Q: The target is PurS, a subunit of bacterial phosphoribosylformylglycinamidine synthase.

Target sequence: MYQAKIYVTLRKSVLDPQGSVVRKSLYALGWKNVPEVRIGRYMVVDLEVADRSEAENQVKDMCDKLLVNPVIEDYTFELVEV

Starting minibinder: GLRDAADALEDFINPKVIDLLENGYNEGAMETYMEAHEAYEKVAFNDDMSDEEIKVILREILKILEKEDGEKEDFKELEKAVEEVINQ

A model of the two together, with the target as the first chain:
């Protein structure tokens, strides 16, 4: 039994409008030392798989086919046995 | 004022970028909006910039955006409004 913790962010070649708004708000509140804010998605996927290698392959396949848009996003994940 | 005009240009950029992210990515268009946004940041994150420096950058942003949106009525309206502020 595994749990995948998946972190998805926009590629650096892509403008992040939500991050830009947050940065401007931080600047207005006095944090003038923040050159960039990036906003992403965090997903937790429970997997009924006994083999770690198979769990890793399934997570990569899920990300490549559905969870992540490879044109505009990057991802990383952590796999934890539960 | 001039900083309000800069903010209006950023407000024009943001929906265009969101549309690219949601409805069909175009690398050339994204590069254009990134360039315009980077110019906007020179104004937004520099409290000490003079009015003349801001005017130069506003004109720069308009020129950049014209490459992608120059034929569109929403840009033409924005351009007119920004130019009126610059020329005050």

A: The structures and binding outcomes here are all predictions, with no experimental measurements behind them.

Q: The first edit is M30K. Binder M30, in helix 2, rests against target V14 and L15. Is the edit predicted to disrupt association?

A: Yes, severely, so the starting design remains the incumbent. No reliable bound structure emerges. A charged lysine is probably a poor partner for these two nonpolar side chains.

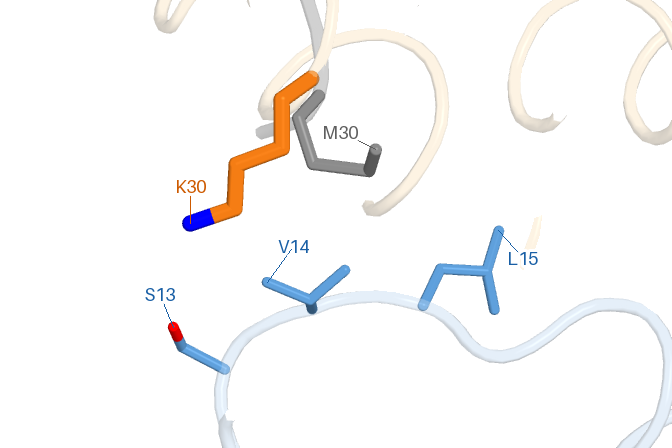
M30K beside target S13, V14 and L15, with the old side chain gray, the new one orange and target residues blue. The close-ups each come from a single predicted structure, whose polar contacts are dashed; the description keeps to bonds found in a majority of the models.

Q: Binder loop residue Y25 lies on target V14, V71 and I72, while binder A44 grazes target Y27. Is the Y25I, A44L variant predicted to bind worse than the incumbent?

A: Yes, far worse, and its placement is uncertain. Isoleucine may not span the patch that the ring covers, though the larger residue at 44 could also be responsible.

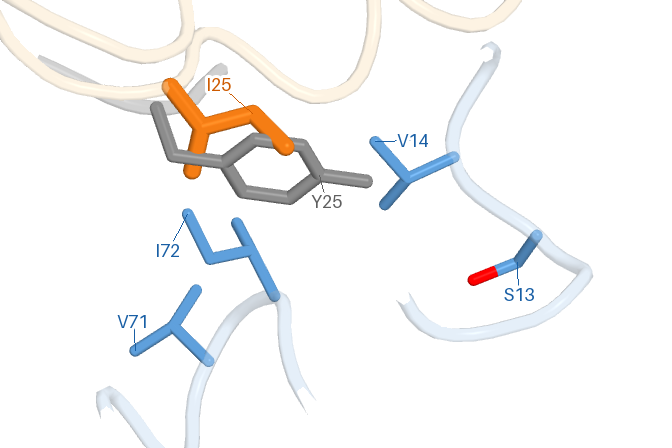
Y25I with target V14, V71 and I72.

Q: Binder I13 only brushes target L15, and binder D47 contacts target Y27 and forms a salt bridge with K32. Should I13T with D47L make the binder stick better?

A: No, predicted binding is much worse, with no convincing complex. Losing the charge pair is a plausible cause, but the two edits cannot be separated.

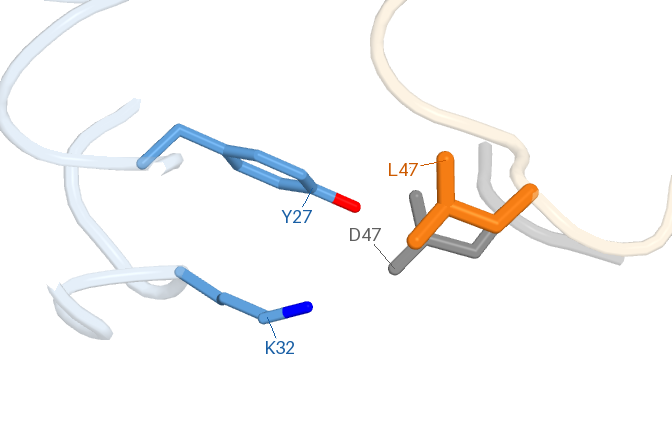
D47L with target Y27 and K32.

Q: Binder L21, in helix 1, touches target L10 and I72. Binder F45, in helix 2, lies against target R23, K24 and Y27, its backbone hydrogen-bonding to Y27. Do L21I and F45Y disrupt the modelled association?

A: No, they promote it, and both enter the incumbent. I21 contacts target L10 and V14. Y45 keeps the same three neighbours and now hydrogen-bonds to the backbone of target K24. Adding a hydroxyl while keeping the ring may help, though either edit could supply the gain.

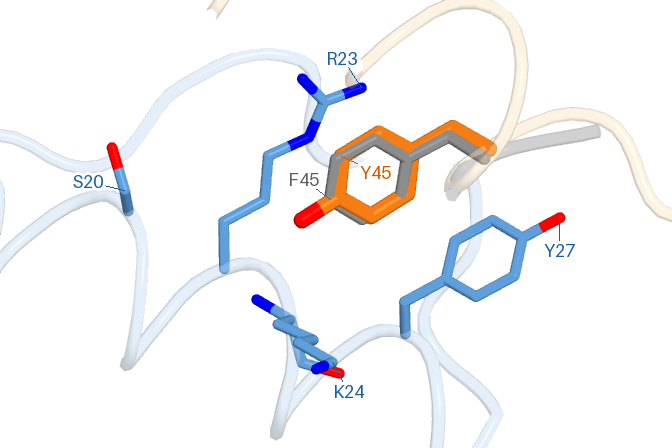
F45Y with target R23, K24 and Y27.

Q: Binder M34, in helix 2, leans on target V14 and L15. Is the M34N variant expected to bind worse?

A: No, it is predicted to bind better and becomes the incumbent. N34 hydrogen-bonds to the backbone of target S13, suggesting that a short amide suits this part of the loop. Binder E10 also gains a hydrogen bond to target S20 and a salt bridge with K24.

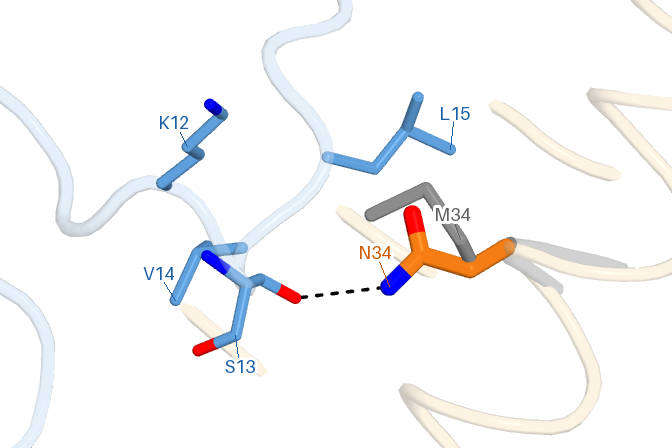
M34N with target S13, V14 and L15.

Q: Binder D7 pairs with the charge of target K24, and binder I21 now touches target V14 and I72. Do D7Q and I21Y improve predicted binding?

A: No, they make it far worse. Q7 hydrogen-bonds to K24, while Y21 contacts target L10, V14 and I72 and bonds to the L15 backbone. However, binder E10 loses both its links, and binder I18 leaves target P17. The bulky ring may displace helix 1, and the lost charge may add to the cost.

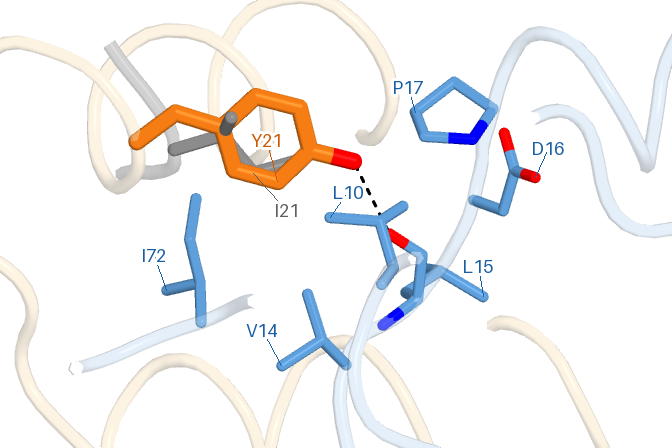
I21Y with target L10, V14, L15 and I72.

Q: Binder L78, in helix 4, has no lasting contact with the target. Does L78A disrupt association?

A: No, predicted association is about the same, and the incumbent keeps L78. Binder E10 and H37 lose their hydrogen bonds to target S20, and E10 its salt bridge, so those links may contribute little here.

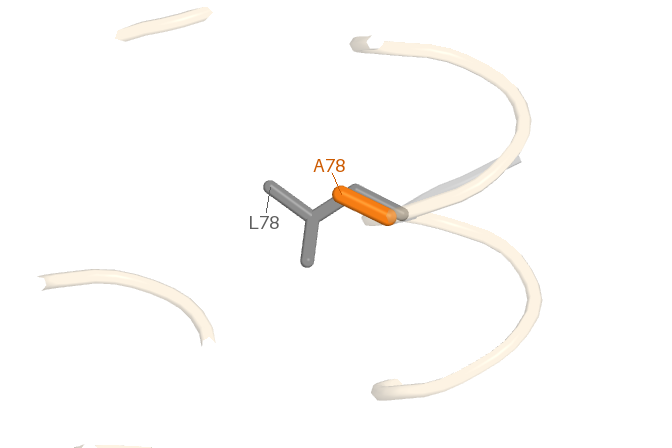
L78A, with no target residue near enough to draw.

Q: Binder Y40 hydrogen-bonds to target K24, and binder Y45 covers target R23, K24 and Y27. Is the Y40Q, Y45L variant a weaker binder in the predictions?

A: Yes, much weaker. Q40 still bonds to K24 and L45 keeps its neighbours, but the bond to the K24 backbone disappears, as does binder D7's salt bridge. Leucine may be a poor substitute for the ring, although this round does not isolate it.

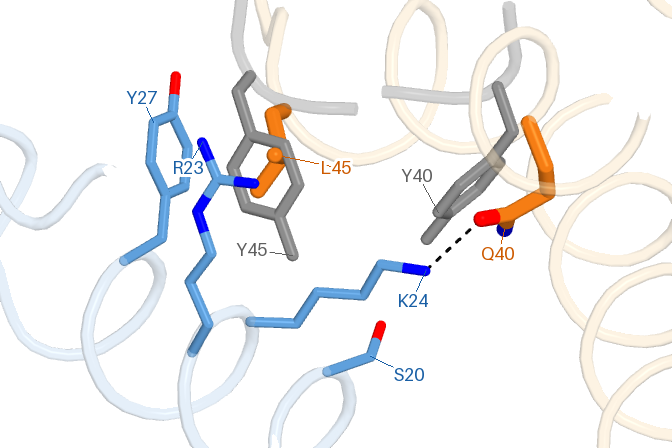
Y45L and Y40Q with target R23, K24 and Y27.

Q: Binder I18 sits on target P17, while binder D47 hydrogen-bonds to target Y27 and pairs with K32. Would I18F with D47A make the binder hold on better?

A: No, predicted binding falls sharply, and no dependable arrangement appears. Alanine cannot make either polar link, and phenylalanine may crowd the proline. Either could explain the result.

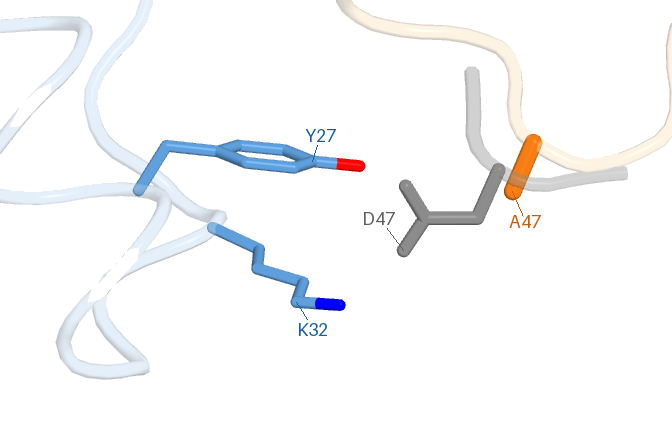
D47A with target Y27 and K32.

Q: Binder Y25 covers target V14, V71 and I72, and binder N46 just reaches target Y27. Are Y25F and N46S expected to disrupt association?

A: Yes, modelled association weakens. Both new residues keep the old contacts, though binder D47 no longer rests against target Y27. Serine may shift that binder loop, or the tyrosine hydroxyl may matter, but the contacts do not settle it.

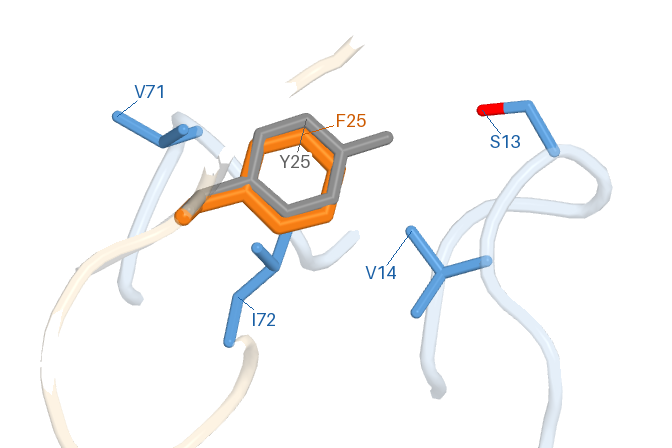
Y25F with target V14, V71 and I72.

Q: Binder N14, in helix 1, touches target P17, and binder Y45 bonds to the target's K24 backbone. Is the N14L, Y45L variant worse than the incumbent?

A: Yes, its predicted binding is far worse, and it cannot be placed with confidence. Y45L now features in two large losses, which casts suspicion on it without clearing N14L.

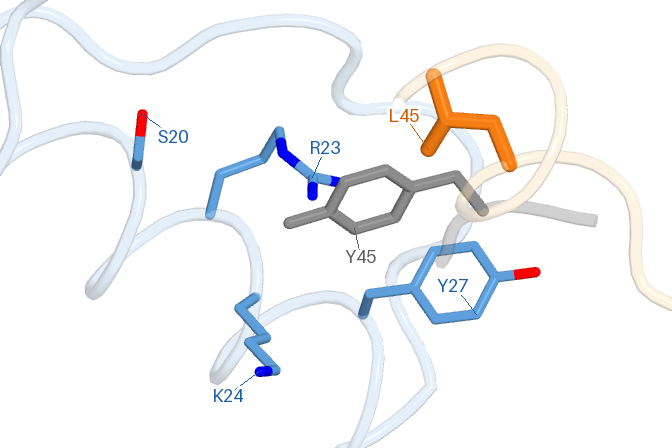
Y45L with target R23, K24 and Y27.

Q: Binder Y33 skims target L15, and binder Y45 lies across target R23, K24 and Y27. Do Y33M and Y45K tighten predicted binding?

A: No, they weaken it greatly, leaving no trustworthy complex. Lysine removes the ring and brings a positive charge near target R23 and K24, so repulsion is plausible, though Y33M may contribute.

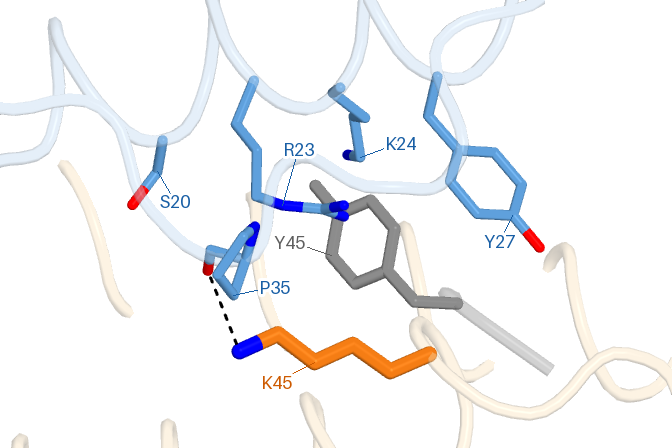
Y45K with target R23, K24 and Y27.

Q: Binder M30 contacts target V14 and L15, whereas binder L78 has no regular partner on the target. Do M30H and L78V disrupt the computed association?

A: Yes, it is weaker. H30 keeps V14 but trades packing against L15 for a hydrogen bond to its backbone. Binder N34 and Y40 lose their bonds to target S13 and K24, respectively. Histidine, being at the interface, is the likelier cause.

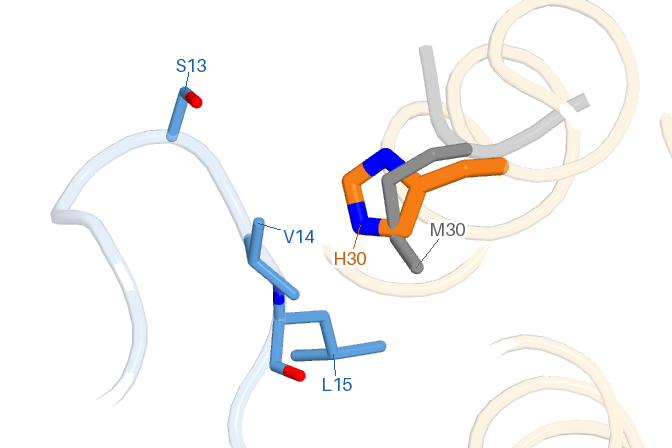
M30H with target S13, V14 and L15.

Q: Binder N14 rests on target P17, and binder V85, in helix 4, makes no consistent target contact. Is the N14L, V85A variant predicted to bind worse?

A: No, better, and both edits join the incumbent. L14 touches target P17 and S20, and binder I21 also reaches P17, while binder E10 and H37 lose their bonds to S20. Fuller nonpolar cover of the proline probably helps, although an effect of V85A cannot be excluded.

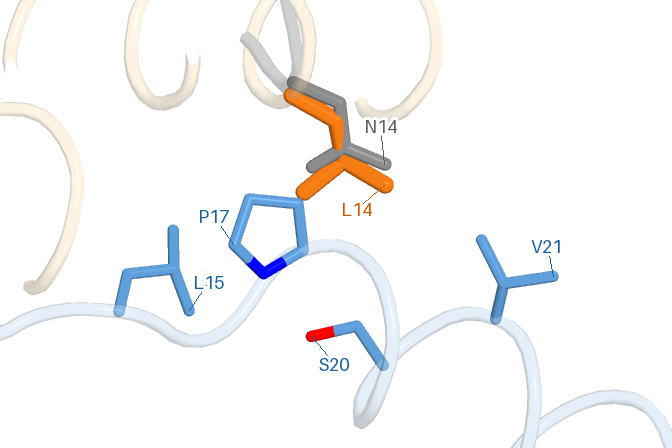
N14L with target P17, S20 and V21.

Q: Binder E10 forms a salt bridge with target K24, and binder Y33 lightly touches target L15. Should E10D with Y33L make the binder stick better?

A: No, predicted binding is worse. D10 has no persistent target contact, L33 remains marginal, and binder H37 regains its bond to target S20. Aspartate, one carbon shorter, probably cannot reach the lysine, but Y33L may share the blame.

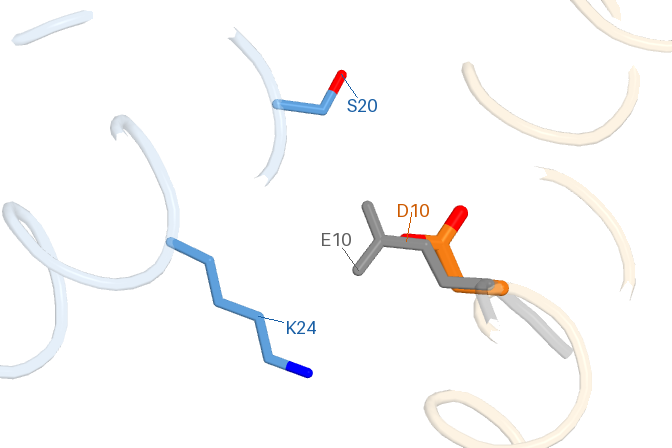
E10D with target S20 and K24.

Q: Binder V17, in helix 1, meets target L15 and P17, and binder H37 also touches L15. Are V17Y and H37M predicted to disrupt association?

A: Yes, strongly. M37 retains its contact, and Y17 adds target V14 and a bond to the L15 backbone. Yet binder I21 loses target L10 and V14, and binder L14 loses target S20. The large ring may make its own contacts by pushing its neighbours away.

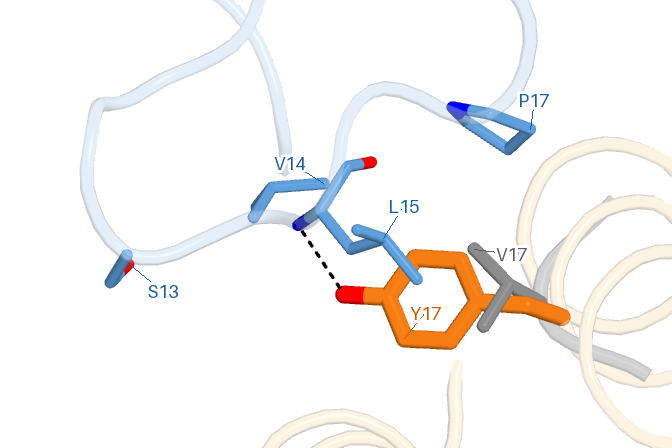
V17Y with target V14, L15 and P17.

Q: M30V alone replaces the binder methionine lying on target V14 and L15. Is this variant expected to bind worse?

A: Yes, the prediction is far worse. V30 reaches only V14. Binder Y25 loses that same target residue and binder E10 loses its salt bridge, despite new contacts from binder L14 and H37. Being nonpolar seems insufficient here without methionine's reach.

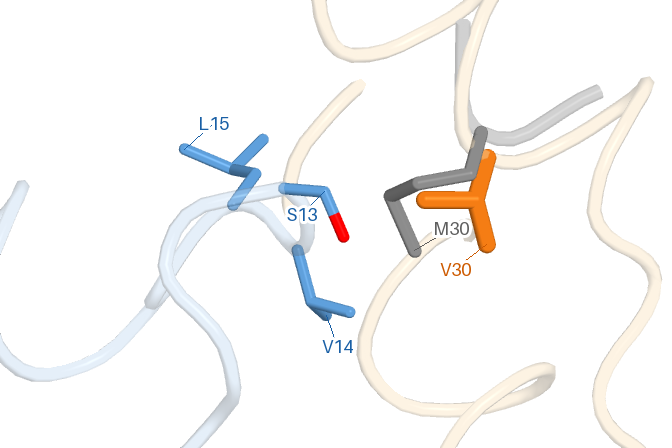
M30V with target S13, V14 and L15.

Q: With binder M30 against target V14 and L15, and binder Y33 at the fringe of L15, do M30Q and Y33L improve binding?

A: No, modelled binding declines. Q30 only grazes target S13, V14 and L15, and L33 stays peripheral. Glutamine has roughly methionine's length but is probably too polar to settle there, though Y33L is again not isolated.

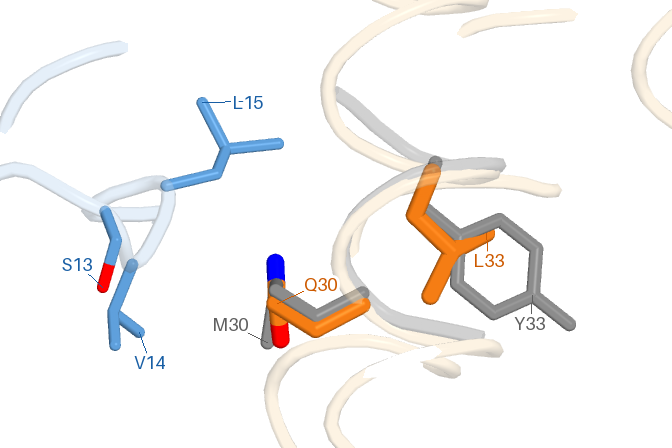
M30Q and Y33L with target S13, V14 and L15.

Q: Binder Y45 contacts target R23, K24 and Y27 and bonds to the K24 backbone. Does Y45L by itself disrupt predicted association?

A: Yes, severely. L45 keeps R23 and Y27, bonding to Y27 through its own backbone, but loses K24. Binder D47 loses its hydrogen bond to target Y27, and binder L14 leaves target S20. This edit could therefore account for much of the loss in both earlier pairs containing it.

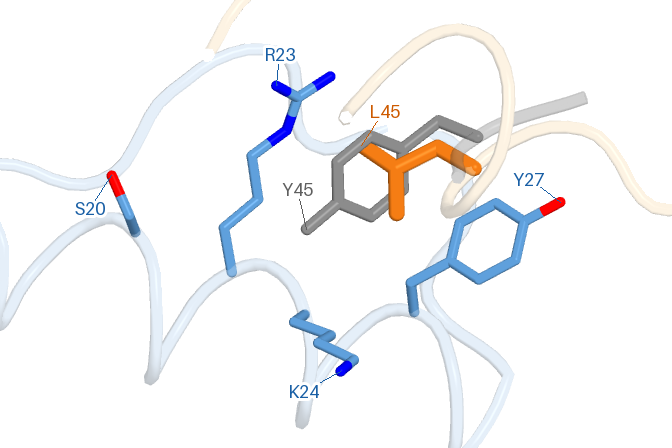
Y45L with target S20, R23, K24 and Y27.

Q: Which design is best overall?

A: The incumbent carrying N14L, L21I, M34N, F45Y and V85A. It is predicted to bind far better than the start, with a confidently modelled interface.

Final sequence: GLRDAADALEDFILPKVIDLIENGYNEGAMETYNEAHEAYEKVAYNDDMSDEEIKVILREILKILEKEDGEKEDFKELEKAVEEAINQ

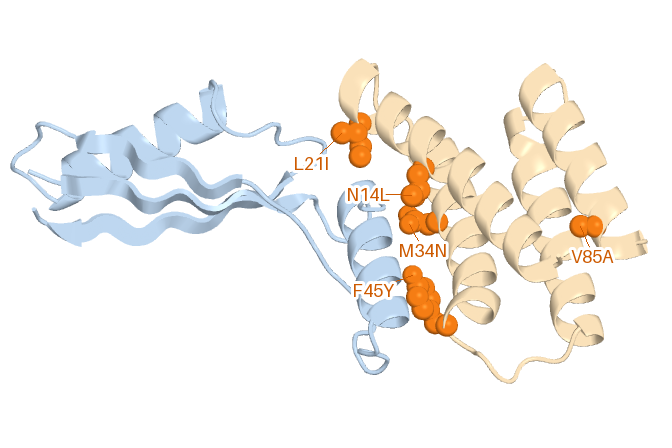
The final complex, with the target pale blue, the binder pale orange and side chains that differ from the start as orange spheres.

Q: What does this target want from a binder?

A: The predictions favor close nonpolar cover of target L10, V14, L15, P17, V71 and I72. Binder L14, V17, I18 and I21 supply aliphatic side chains, with tyrosine at 25 and a long, flexible methionine at 30. Nearby, at binder 34, they prefer an asparagine that bonds to the target's S13 backbone.

Along the target helix bearing R23, K24 and Y27, they favor tyrosine at binder 45, offering both a ring and a hydrogen bond. Acidic binder residues complement the surrounding charges: D7 and E10 meet target K24, E41 meets target R23, and D47 meets target K32.

They argue most clearly against lysine or valine at binder 30 and leucine at 45. Paired edits also suggest avoiding polar residues at 30, lysine at 45, aromatic rings at 17, 18 or 21, replacement of Y25, and removal or shortening of the acids at 7, 10 and 47.